Mutations in a nanobody designed against a Bacillales thioredoxin family protein

The target was a thioredoxin family protein from Bacillales, with the sequence: MHIHFYTKPGCHLCDEAEAMMKLVAEDFPLTWTTINIEKDDESHEKYMLMIPVLENDGEVLLYGSISYVDLVDLF

The starting nanobody, numbered sequentially along its chain, was: QVQLVESGGRLVQTGGSLRLSCAASGDTFSIVGMGWFRQAPGKEREFVAAIAWRSGFTYYADSVAGRFTISRDNAKNTVALQMNSLKPEDTAIYYCAAAVVIGGSARFAYWGQGTQVTVSS

Here is the predicted structure of the unmutated complex.
Amino acid sequence: MHIHFYTKPGCHLCDEAEAMMKLVAEDFPLTWTTINIEKDDESHEKYMLMIPVLENDGEVLLYGSISYVDLVDLF
Amino acid sequence: QVQLVESGGRLVQTGGSLRLSCAASGDTFSIVGMGWFRQAPGKEREFVAAIAWRSGFTYYADSVAGRFTISRDNAKNTVALQMNSLKPEDTAIYYCAAAVVIGGSARFAYWGQGTQVTVSS
């Protein structure tokens, strides 16, 4: 499963989500592309109140407070 | 359903300060952000400031950056707008708004009734 991980600099909640993603990726086939919303006006307007956002093919899968269990449940 | 109640609008002199408050009630777990918009007579409603509920990031319109500060009371579903160095151009009805996720994006779907701010020259 490959997903887009929408973040911005200084986002502690995003750092926590990434840490959980790295742990899940040890046991599940999770990969991602990190996207900085400050570099894209469309994603900034769309997600600035929601970050971190995990998205696949136009569908938001998870956002905000993302736990290990939330990530495992994707599989 | 989210209900929003603004307070704090009044008449102040140019250069003065004012603090607006907004309390959210109802289904507040769905809120991803809160913000302030304003509308002067004969003009369209414009964005003033917003705060992301979980991340805590703040966003400001260029016209108010450095003068206004949005903040959240962590123990309450309340946001405040501290307005400093007020100008006559800041005269408007100020609306509190709450954003929820609709169709995969955050949208300001809930609005208060507004509170009048008048800045005299």

Every structure and every statement about binding here comes from computational prediction, not measurement.

Round 1 tested A52V in CDR2, where the alanine lay against target L49. The variant ranked far lower than the starting design, which remained the reference. No reliable binding pose emerged, suggesting that there was too little room beside L49 for a branched side chain.

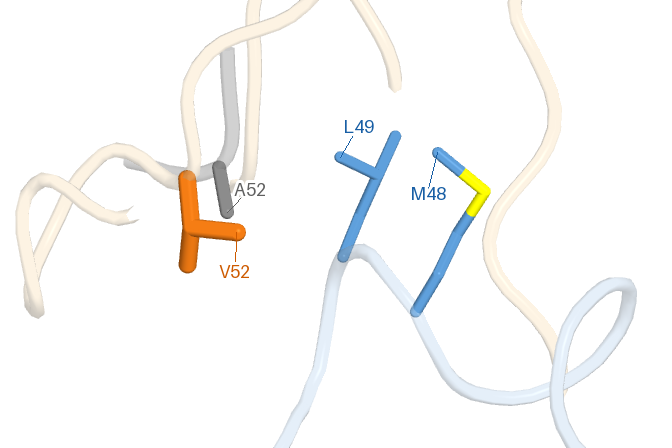
A52V near target M48 and L49, with the old side chain in gray, the new one in orange and target residues in blue. Here and below, any dashes link polar atoms that lie close in one sampled model; the discussion ignores those that don't recur across predictions.

Round 2 introduced R54I in CDR2, replacing an arginine that only grazed target L13 and S65. Predicted affinity was higher, and this design became the reference. I54 packed against L13, probably because a compact nonpolar side chain suited that leucine better than a long, charged one.

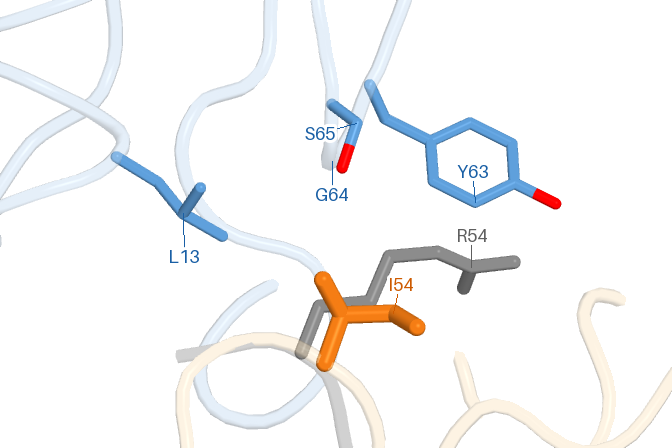
R54I with target L13, Y63, G64 and S65.

In round 3, F108M replaced a CDR3 phenylalanine that rested on target L49. The design ranked worse and was set aside. M108 scarcely reached L49, and binder V32 lost its contact with target Y63. The flexible methionine apparently covered the leucine less well than the broad ring had.

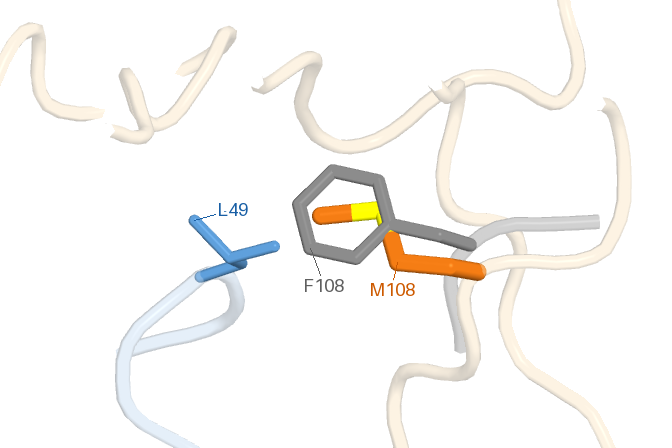
F108M beside target L49.

Round 4 combined W53R+S105E. W53 in CDR2 had no consistent contact with the target, while S105 in CDR3 touched target K46. The ranking was essentially unchanged, and neither mutation was kept. R53 also made no lasting contact, and E105 lay against K46 as the serine had. Pairing glutamate with lysine might seem favorable, but the combination showed no net benefit.

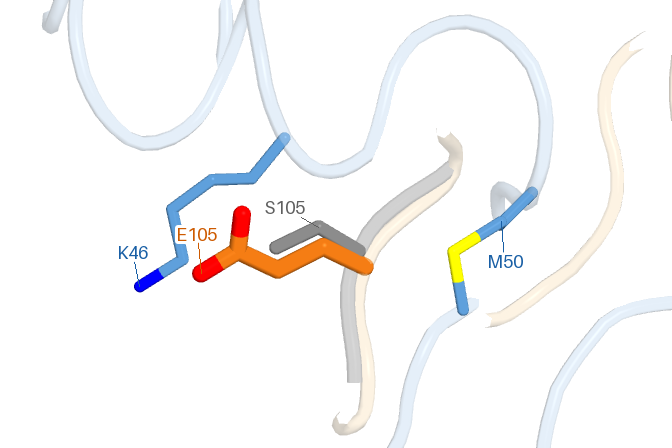
S105E with target K46 and M50.

Round 5 tested A106R in CDR3. The alanine formed a backbone-to-backbone hydrogen bond with target K46 and packed against target L49 and M50. Predicted affinity was far lower, so the alanine stayed. The variant could not be placed with confidence. A backbone bond requires the chains to approach closely, which a bulky, charged arginine may have prevented.

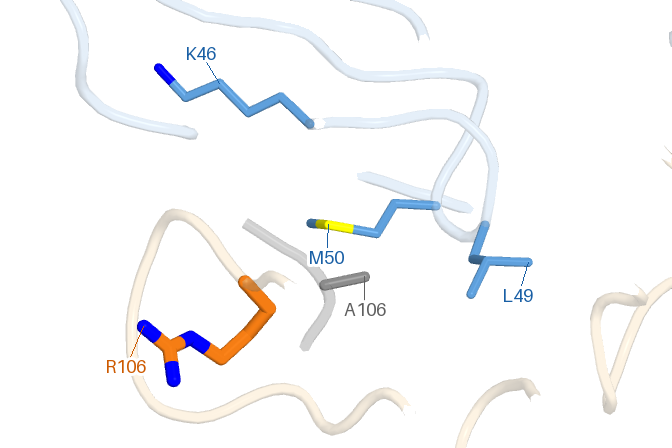
A106R with target K46, L49 and M50.

Round 6 paired I54R+F57D in CDR2. I54 had packed on target L13, and F57 on target K8, G10, C11 and I51. This variant ranked lower and was discarded. The restored arginine again only brushed L13 and S65, while D57 retained just K8. Aspartate seemed a poor cover for the nonpolar C11 and I51, but the reversal at position 54 could itself account for a decline.

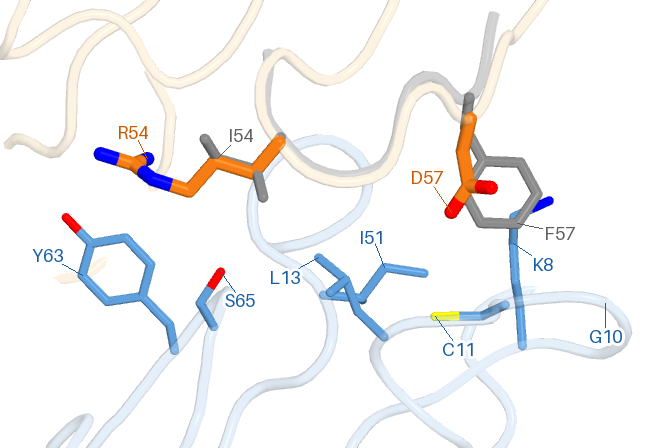
I54R+F57D with target K8, G10, C11, L13, I51, Y63 and S65.

Round 7 examined Y59L in CDR2. The tyrosine lay against target H44, M48 and L49 and formed a hydrogen bond to the M48 backbone. The mutant ranked far worse, and the reference stood. No dependable pose was found, plausibly because leucine offered neither the reach of the ring nor a hydrogen-bonding group.

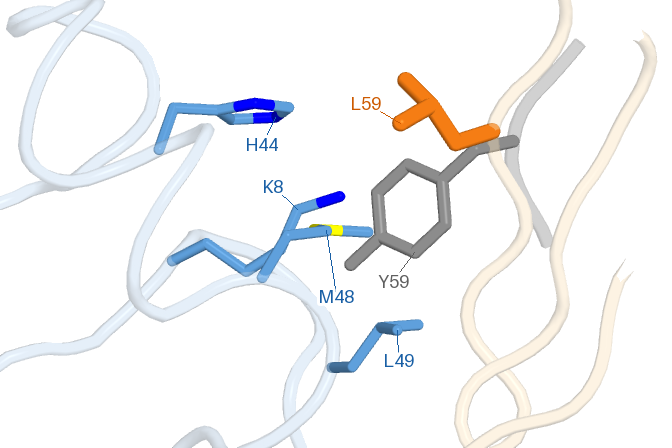
Y59L with target K8, H44, M48 and L49.

In round 8, I54V shortened the side chain that contacted target L13. Predicted affinity was about the same, and isoleucine was retained. V54 still packed on L13, suggesting that either branched, nonpolar residue could serve there.

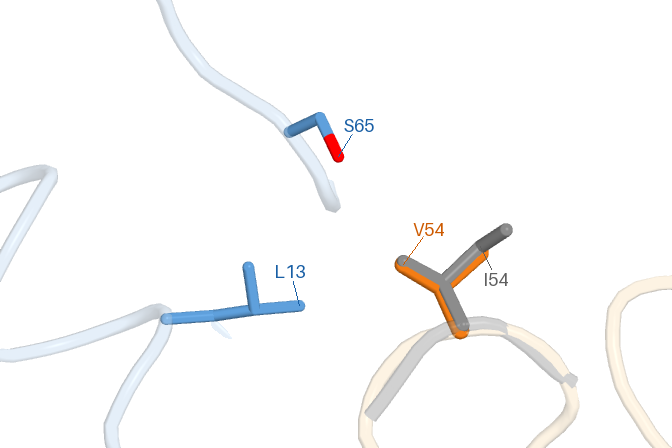
I54V with target L13 and S65.

Round 9 tested F57Y+G104W. F57 covered target K8, G10, C11 and I51, whereas G104 in CDR3 made only glancing contact with target Y47, M50 and V60. The pair ranked lower and was not adopted. Y57 hydrogen-bonded to the backbone of target G10, C11 and H12 and packed on C11 and I51, while W104 reached target E59 and V60. Binder F47 gained contact with target M48, but binder I54 lost L13. The larger residues may have shifted the fit, although neither could be blamed individually.

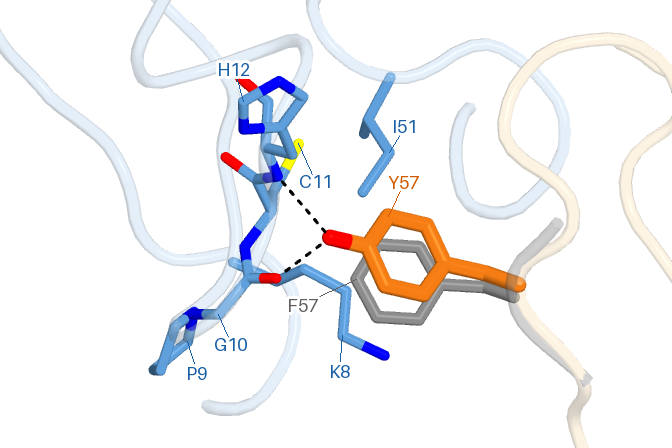
F57Y with target K8, P9, G10, C11, H12 and I51.

Round 10 tested Y59F, removing the hydroxyl from the tyrosine that packed on target H44, M48 and L49 and bonded to the M48 backbone. Predicted affinity was lower, so tyrosine was kept. F59 preserved that packing and also touched target K8, and binder F47 met M48, but the hydrogen bond was gone. Together with the larger loss from Y59L, this suggested that both the hydroxyl and the ring contributed.

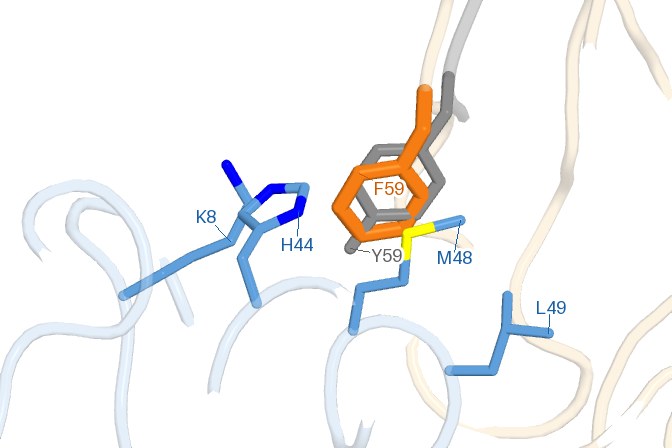
Y59F with target K8, H44, M48 and L49.

Round 11 combined F57L+S105E, changing the phenylalanine on target K8, G10, C11 and I51 and the serine on target K46. The design ranked higher, and both mutations entered the reference. L57 kept K8, C11 and I51, and E105 stayed against K46. Framework residue F47 of the binder gained target M48, while binder V32 lost target Y63 and binder A106 lost target L49. Leucine may have fitted its patch more comfortably than the ring. S105E had brought no gain alongside W53R, which pointed toward F57L, but neither mutation was tested alone.

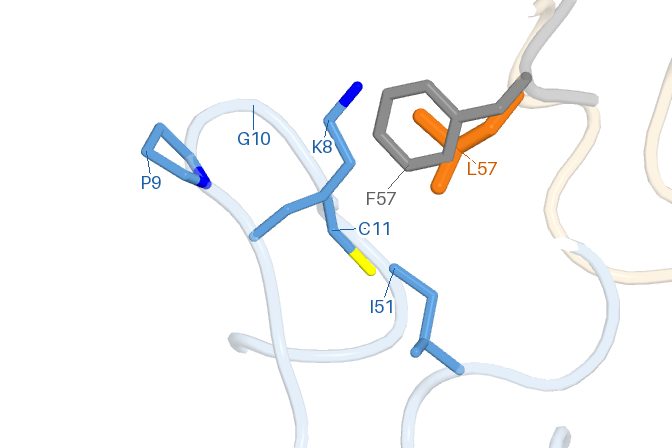
F57L with target K8, P9, G10, C11 and I51.

Round 12 introduced I51K in the binder's CDR2, at a residue that made only marginal contact with target L49. It ranked better and was carried forward in the reference. K51 remained just as peripheral, so its own contacts did not explain the gain. Elsewhere, binder I54 gained target Y63 and G64, and binder F108 gained target M48, hinting at an indirect adjustment of the loops.

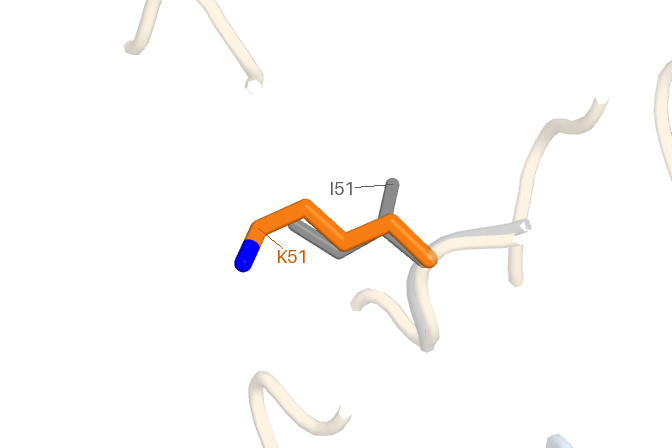
I51K in the binder, with no target residue near enough to be drawn.

In round 13, L57G removed the side chain lying against target K8, C11 and I51. Predicted affinity was much lower, and leucine was retained. G57 had no persistent contact with the target. Losing the nonpolar packing was the likely cause, perhaps compounded by the greater flexibility of glycine.

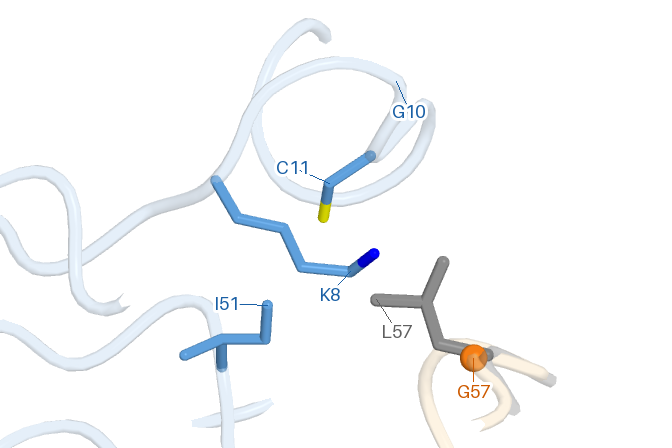
L57G with target K8, G10, C11 and I51.

Round 14 tested G33L in CDR1, where the glycine lightly touched target L49. The variant ranked far below the reference and was dropped. It yielded no credible pose. Despite its faint contact, the glycine may have been important in leaving room for L49.

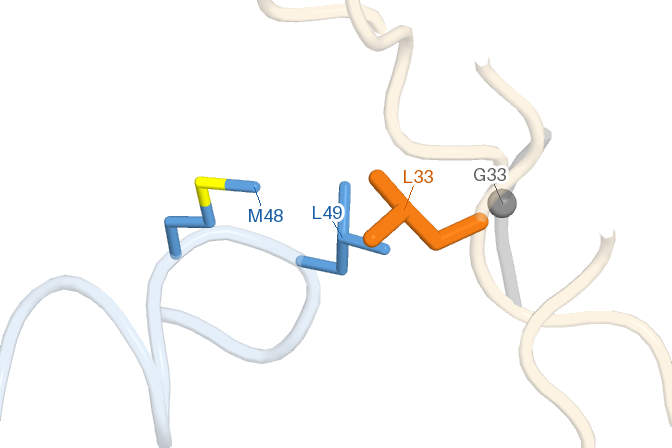
G33L laid onto the earlier design's pose, with target M48 and L49.

Round 15 paired A52Y+A99Y. A52 packed on target L49, and A99 in CDR3 just brushed the same residue. This design ranked much worse, and both alanines stayed. The prediction did not settle on a trustworthy complex. The added rings probably crowded L49, though their separate effects were unknown.

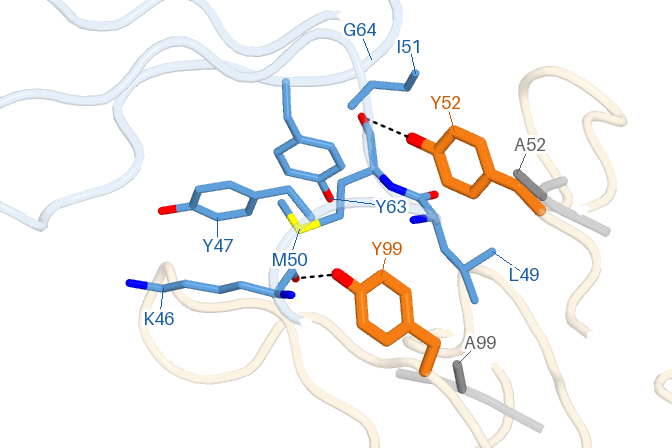
A52Y+A99Y with target K46, Y47, L49, M50, I51, Y63 and G64.

Round 16 tested A52W alone, again replacing the alanine against target L49. Predicted affinity was far lower, leaving the reference unchanged. Once more, no convincing pose was obtained. Every larger residue tried at position 52 had fared similarly, consistent with a tight space that even valine overfilled.

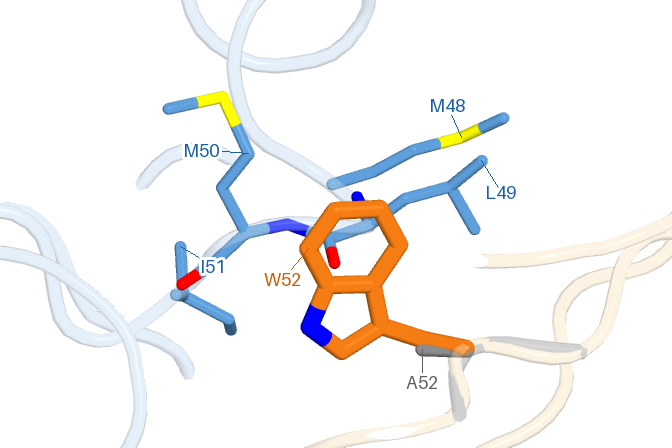
A52W laid onto the earlier design's pose, with target M48, L49, M50 and I51.

The best design overall was that of round 12, carrying I51K+R54I+F57L+S105E. It ranked far higher than the starting nanobody, and its interface was predicted with moderate confidence. Its sequence was: QVQLVESGGRLVQTGGSLRLSCAASGDTFSIVGMGWFRQAPGKEREFVAAKAWISGLTYYADSVAGRFTISRDNAKNTVALQMNSLKPEDTAIYYCAAAVVIGGEARFAYWGQGTQVTVSS

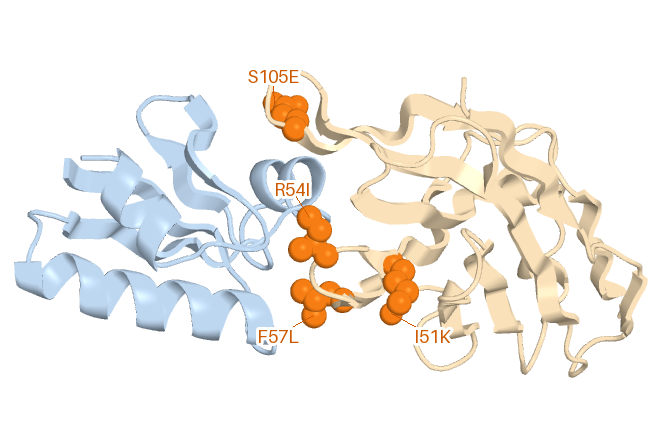
The whole final complex, with the target in pale blue, the binder in pale orange and side chains that differ from the start as orange spheres.

Taken together, the predictions favored a binder fitted closely around the target's M48–L49–M50 loop. Small residues were preferred at binder positions 33, 52 and 106, and probably at 99, with A106 also forming a backbone hydrogen bond to target K46. Aromatic residues did best at positions 59 and 108: Y59 supplied both packing and a hydrogen bond to the target M48 backbone, and F108 covered target M48 and L49. Binder F47 and V101 added contacts with target M48 and with target M50 and Y63, respectively, but were never varied.

Around this core, the predictions favored a nonpolar side chain at binder position 57, with leucine against target K8, C11 and I51 in the best design. Position 54 suited isoleucine or valine near target L13, and the isoleucine ultimately lay against target Y63 and G64. Lysine at binder position 51 helped, apparently indirectly, while glutamate at 105 was compatible with target K46 without a demonstrated benefit of its own. The changes to avoid were added bulk at the small positions around target L49, loss of the Y59 hydroxyl or the F108 ring, arginine at binder position 54, and removal of the side chain at 57.